# Side-chain changes in a minibinder against a YgiT-type zinc finger domain protein

The target is a YgiT-type zinc finger domain protein from Euryarchaeota.

Target sequence: MKPDRCSFCKGKLVEGKTEFVAKVGEQIIAIKDVSAYVCENCGEAYYAPEISRKIDIVMKKFHEFKLLLHPVAAGELSFDEIVA

Starting minibinder: SEERERREAAYRAGMAIAERVKEDLGMDVRIVVAEVVEIPVDGEFYYRVELRFYDPDDPDRPVLMVSRWARYRGGVAEPISAADAEEAREALR

Co-folded model of the target and the binder:
Amino acid sequence: MKPDRCSFCKGKLVEGKTEFVAKVGEQIIAIKDVSAYVCENCGEAYYAPEISRKIDIVMKKFHEFKLLLHPVAAGELSFDEIVA
Amino acid sequence: SEERERREAAYRAGMAIAERVKEDLGMDVRIVVAEVVEIPVDGEFYYRVELRFYDPDDPDRPVLMVSRWARYRGGVAEPISAADAEEAREALR
């Protein structure tokens, strides 16, 4: 599916980069530079299935990493083990 | 609670947004409001809404995902532009 027009404001959707906002535990994070079709007028973001799948993989890692951190309660684990 | 009421309003807004997208694109899909992330800023409540659309013939097969901003005011959450959500976007930086 390749959308070309924002369903809300009818602005043009263009290929670009956006932030994916998520909640991990009590923390809100923004994953930057995620590829999407973004409305140039209102900023609504449309994600193709392959991109949403990559987001899910990244989010699974964040949730698993957070679970490992909960026994420590401090988030001391290095992101070097998670981030390439 | 007020938090629960705000969250329920955000989910309703998410479903309304998703139904508009489904109708506008002419999709035969199953809608899931996957997440509503609350971002409180100076007594205002913003939401980043995550909408997922799945193939009805294969309920685990994704077709599209959409993210949109919404703002809670007066018992109702309504979609807003990224520009109108600037305070919430800055709070994330």

All structures and effects on binding described here are computed predictions, not measurements.

## R48V

The change R48V gives a predicted gain over the starting design. On the binder's second strand, arginine and valine both lie against target V21. A compact, uncharged side chain probably suits this hydrophobic neighbour better, and valine also favors strand geometry. The mutant becomes the parent sequence.

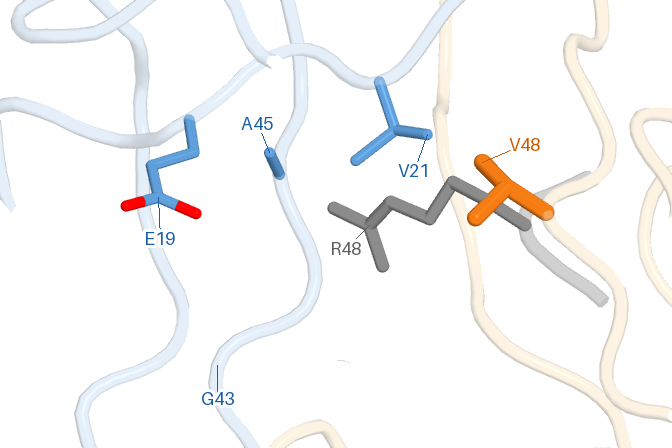
R48V beside target E19, V21 and A45, with the old side chain gray, the new one orange and target residues blue. Each close-up shows one of several predicted models, with close polar atoms joined by dashes; the text follows the consensus of the predictions, so the two can differ.

## R52H, P62S and R93Y

Together, R52H, P62S and R93Y score far below the parent sequence and are discarded. Histidine replaces the salt bridge to target D56 with a hydrogen bond, and serine loosens a loop contact with target P49. Y93 gains contact with target E19. The missing charge pair may matter, but no change is isolated.

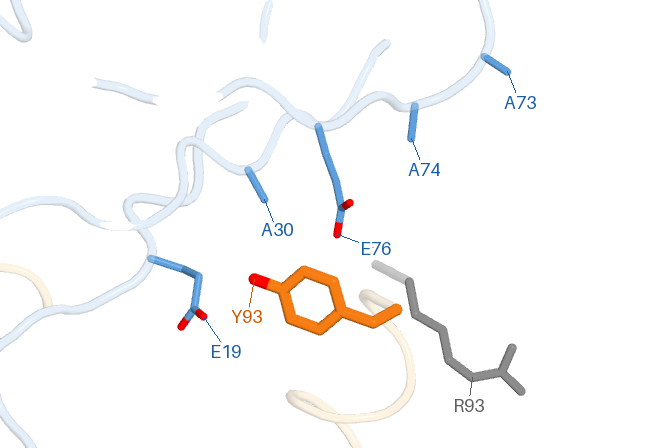
R93Y with target E19, A30 and E76.

## I17M and R61E

With I17M and R61E, predicted binding is essentially unchanged, and the parent sequence stands. In the binder's first helix, methionine meets target F8 just as isoleucine does. The loop residue E61 only grazes target R53, so the opposite charges appear to contribute little here.

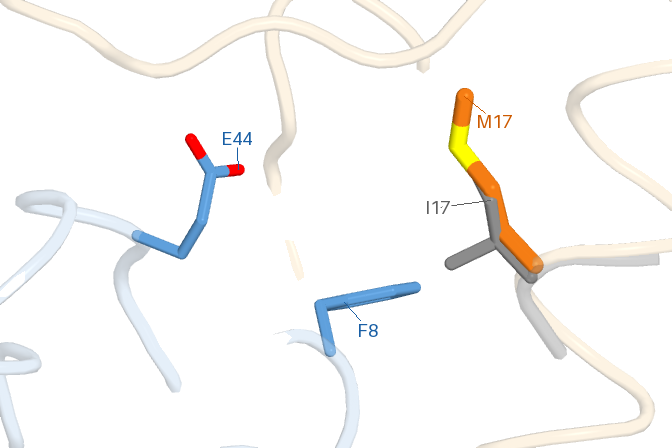
I17M near target F8 and E44.

## L64F, W69R and L92V

The combination L64F, W69R and L92V brings a large predicted loss. On the third strand, F64 keeps target Y46 and also reaches target K2 and P3, while position 69 remains peripheral. Shortening L92 in the second helix removes its hold on target V21 and I28. That hydrophobic loss may outweigh new salt bridges from binder R89 to target E19 and E76. None of the changes is kept.

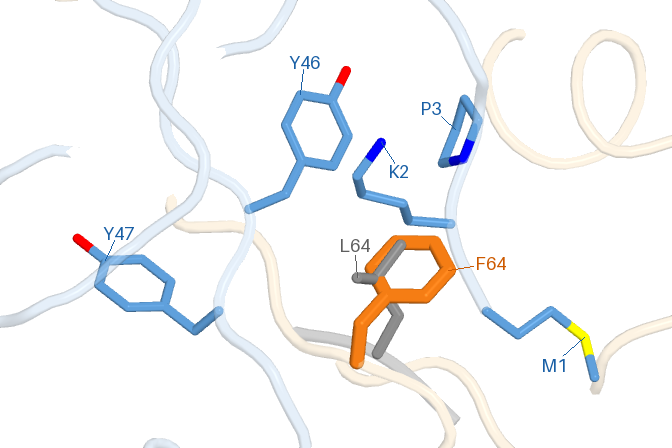
L64F among target K2, P3 and Y46.

## V21Q and L64E

Predicted binding is much weaker with V21Q and L64E, which are dropped. In the parent sequence, binder V21 and L64 both rest against target Y46. Polar replacements plausibly spoil this nonpolar cover for the ring, but the mutant cannot be placed reliably on the target, so its contacts are unknown.

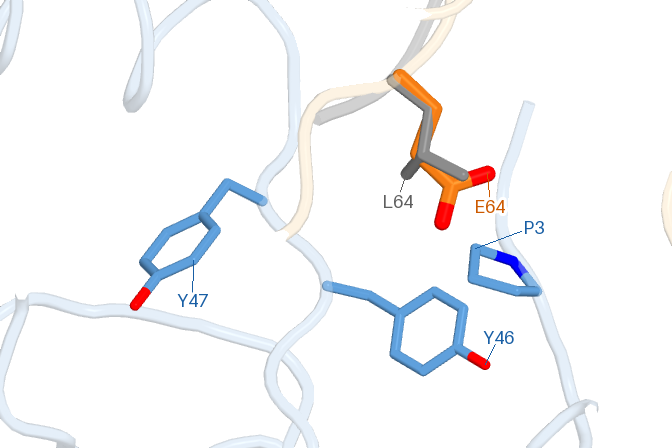
L64E, overlaid on the parent sequence's pose, with target P3, Y46 and Y47.

## D24S, M65Y and A82V

The mutant carrying D24S, M65Y and A82V scores about level with the parent sequence and is not adopted. S24 touches target P3 but gives up aspartate's hydrogen bond to target S7 and salt bridge to K10. On the third strand, Y65 leaves target F20 and hydrogen-bonds to D56. V82 retains the backbone bond to target C42 and adds contact with G43. Gains and losses may cancel.

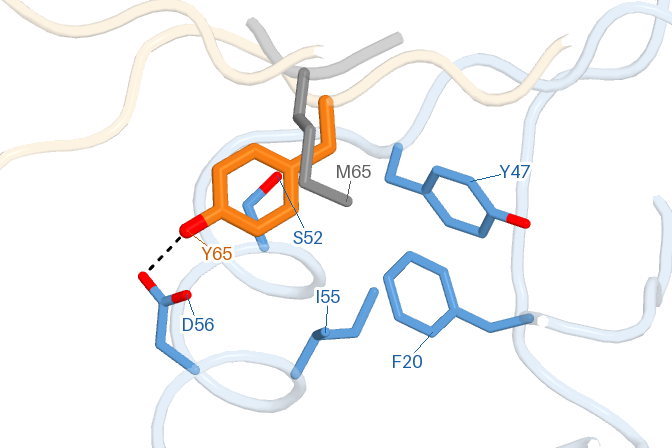
M65Y with target F20, Y47, S52, I55 and D56.

## E50N and M65Q

The pair E50N and M65Q is expected to enhance affinity. Whereas E50 on the second strand only brushes target F20, asparagine settles against it and hydrogen-bonds to the backbone of target V21. Q65 preserves the backbone pairing with target Y47 and exchanges methionine's F20 contact for a hydrogen bond to target S52. Neutral amides seem well matched to these polar groups, although their contributions cannot be separated. Both enter the parent sequence.

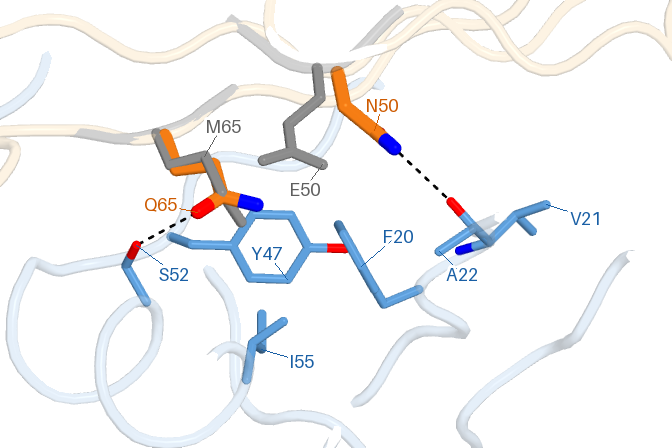
M65Q and E50N with target F20, V21, Y47 and S52.

## M27L, V37I and Q65L

A predicted loss follows M27L, V37I and Q65L, so the parent sequence is retained. L27 still meets target M1, and I37 on the first strand extends its contacts to target V21 and K23. L65 recovers target F20 but cannot make glutamine's side-chain hydrogen bond to target S52, one possible source of the loss.

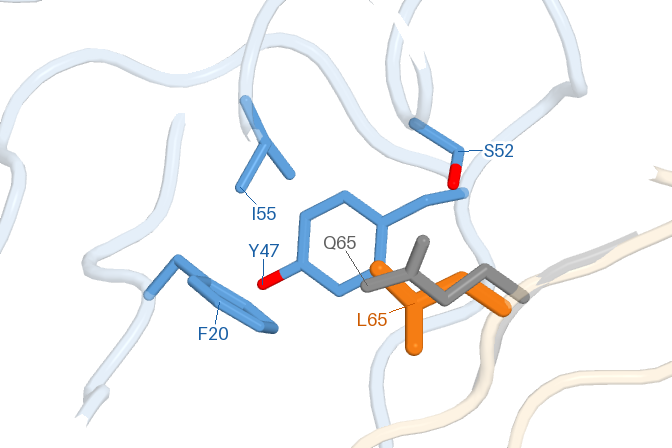
Q65L beside target F20, Y47 and S52.

## R52K, R61E and R68T

Predicted binding is stronger with R52K, R61E and R68T, and all are carried forward. Lysine maintains the salt bridge to target D56. E61 replaces a positive charge close to target R53 with a salt bridge, and also contacts target P49. On the third strand, T68 leaves target F8 and holds E44 by a hydrogen bond instead of a salt bridge. Relief of repulsion is an attractive explanation, though R61E brings no net gain in its earlier pairing with I17M.

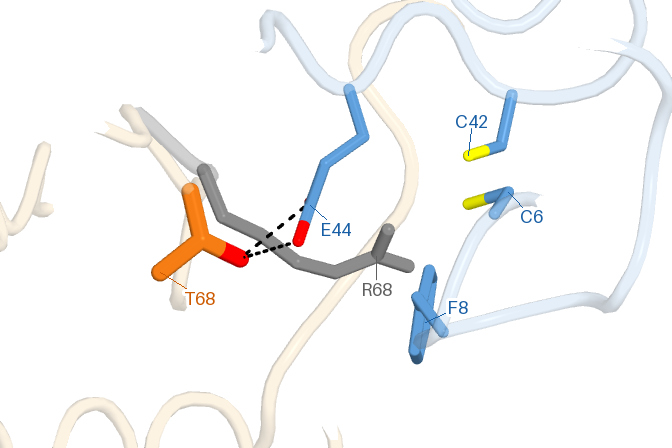
R68T near target F8, C42 and E44.

## D24T

On its own, D24T is expected to reduce affinity. From the first helix, aspartate touches target P3, hydrogen-bonds to S7 and pairs with the charge of K10. Threonine keeps only a glancing contact with target S7, suggesting that the carboxylate helps secure this helix. D24 stays.

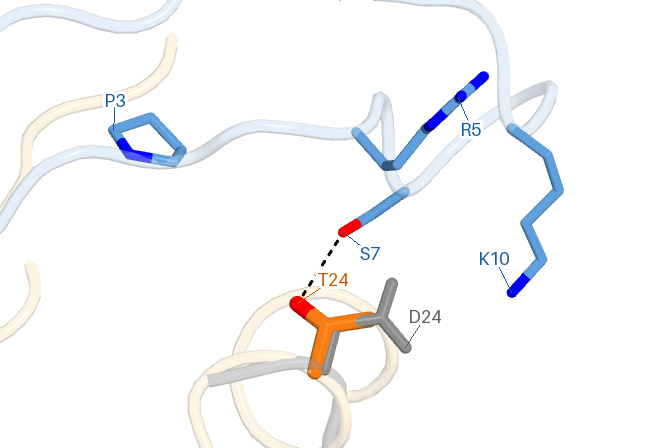
D24T with target P3, S7 and K10.

## L64M and Q65L

The L64M and Q65L mutant scores below the parent sequence and is set aside. M64 keeps target K2 and Y46 and adds P3, but binder V63 loses its backbone bond to target M1. L65 again trades the hydrogen bond to target S52 for contact with F20. The recurrence supports a role for that bond without isolating it.

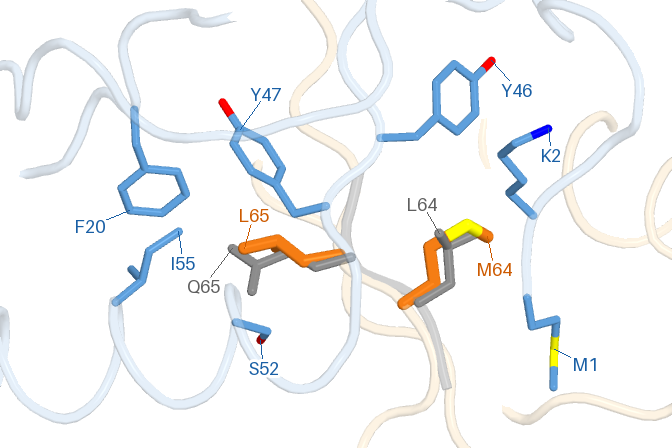
Q65L and L64M with target K2, F20, Y46, Y47 and S52.

## I17M

Made alone, I17M produces a predicted loss, and isoleucine is retained. Methionine keeps target F8 and reaches S7, but along the same binder helix R20, D24 and L25 lose contacts with target S7, P3 and K2, respectively. The longer side chain may unsettle the helix. Its earlier neutral result could reflect the accompanying R61E or the different parent sequence.

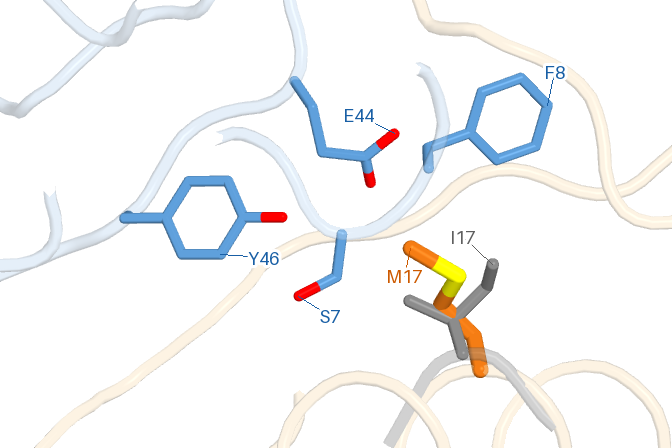
I17M beside target S7, F8 and Y46.

## V21F

The binder change V21F is expected to reduce affinity sharply and is rejected. Valine lies against target S7, and phenylalanine additionally reaches target P3 and Y46. However, binder D24 loses target P3, and binder L25 loses target M1 and K2. The bulky ring probably displaces its helical neighbours.

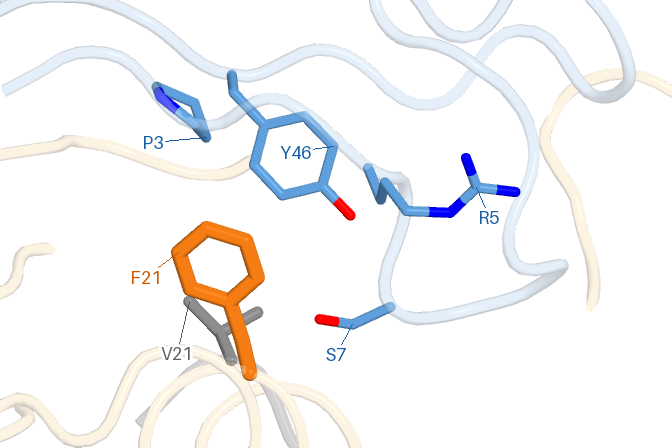
V21F among target P3, S7 and Y46.

## D24N, E38I and V66R

Combining D24N, E38I and V66R causes a large predicted loss, leaving the parent sequence in place. N24 hydrogen-bonds to target S7 but lacks the K10 salt bridge and P3 contact. Position 38 remains marginal to target I28. On the third strand, R66 adds a salt bridge to target E44 and a hydrogen bond to Y46, yet binder L25 releases target M1, K2 and P3. The new bonds apparently cannot compensate for a loosened first helix.

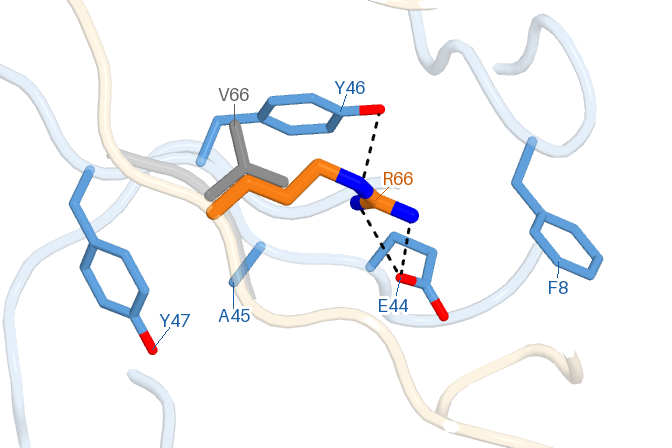
V66R with target F8, E44 and Y46.

## L25V, E35I and R93Y

With L25V, E35I and R93Y, the mutant scores far below the parent sequence and is not kept. The shorter V25 holds target M1 but no longer reaches K2 or P3. On the first strand, I35 loses glutamate's contact with target A22 and its hydrogen bond to the K23 backbone. Y93 removes a positive charge near target K32 and hydrogen-bonds to E19, seemingly too little to offset these losses.

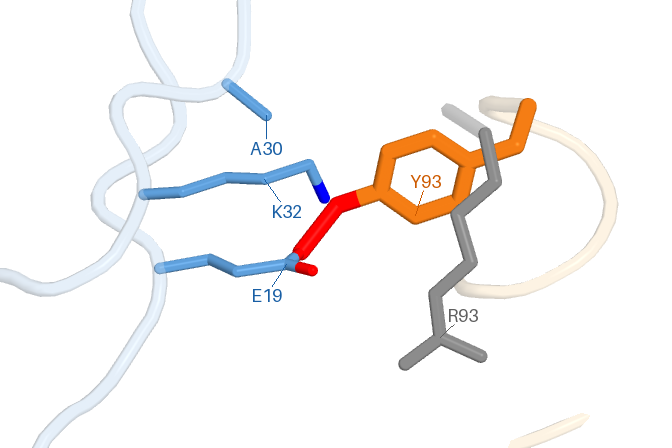
R93Y near target E19, A30 and K32.

## V21N

Predicted binding is much weaker after the binder change V21N, so valine remains. Asparagine forms hydrogen bonds to target S7 and Y46, but the binder shifts, with D24 leaving target P3 and L25 leaving target M1 and K2. Taken with the glutamine and phenylalanine mutants, this suggests that the site needs a side chain both small and nonpolar.

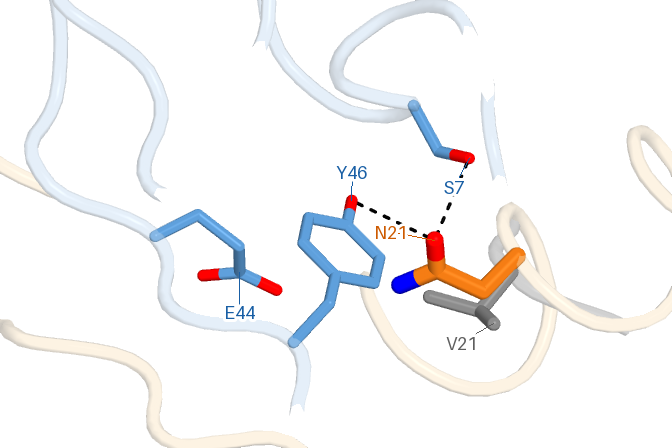
V21N with target S7, E44 and Y46.

## N50L, Q65Y and P79W

The changes N50L, Q65Y and P79W yield a predicted loss and are not adopted. L50 keeps target F20 but forfeits the hydrogen bond to the target V21 backbone. Y65 bonds to target D56, and its link to S52 becomes a backbone hydrogen bond. On the fourth strand, W79 retains target F8 and bonds to E44. The larger side chains may fit less well than the amides, though no single cause can be assigned.

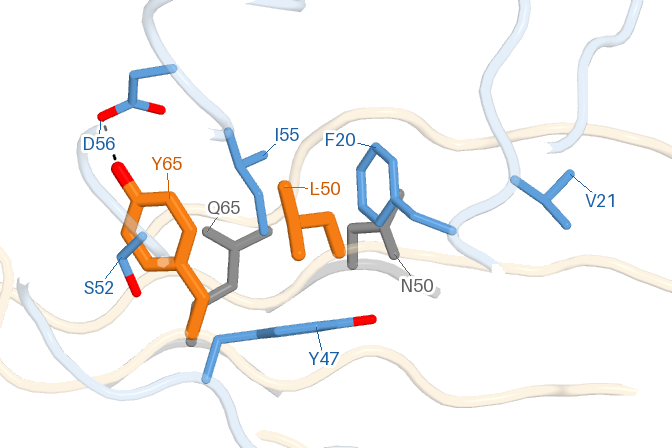
Q65Y and N50L with target F20, V21, S52 and D56.

## The resulting design and the target's preferences

The best design carries R48V, E50N, R52K, R61E, M65Q and R68T, and its predicted binding is far stronger than that of the starting minibinder.

Final sequence: SEERERREAAYRAGMAIAERVKEDLGMDVRIVVAEVVEIPVDGEFYYVVNLKFYDPDDPDEPVLQVSTWARYRGGVAEPISAADAEEAREALR

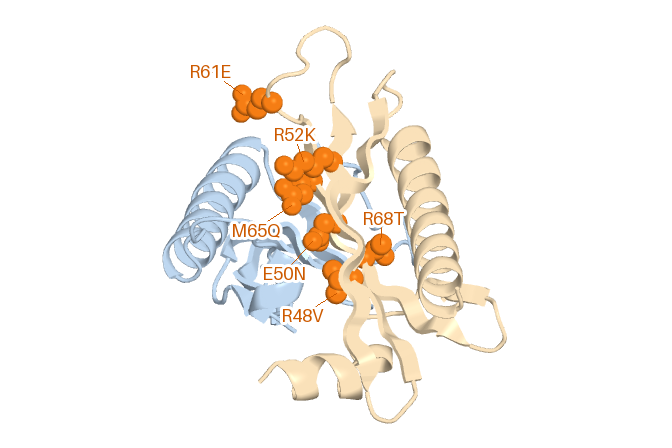
The whole final complex, with the target pale blue, the binder pale orange and side chains that differ from the start as orange spheres.

The predictions favor a binder whose backbone pairs with target Y47, A45 and C42 through positions 65, 67 and 82. Around this framework they favor neutral amides at binder positions 50 and 65, bonding to the target V21 backbone and S52. Charges are best complementary, with aspartate at 24 facing target K10, a positive residue at 52 facing target D56, and glutamate at 61 facing target R53, while threonine at 68 suffices for target E44. Except at 24, these preferences rest on combined changes.

The favored nonpolar residues are valine at 48 and leucine at 92 against target V21, isoleucine at 17 against target F8, valine at 21 beside target S7, and leucine at 25 across the target's N-terminus. The predictions argue against bulky or polar residues at binder position 21 and, less directly, against leucine at 65 or shorter side chains at 25 and 92. They also disfavor new contacts that come at the expense of the first helix's hold on target M1, K2 and P3.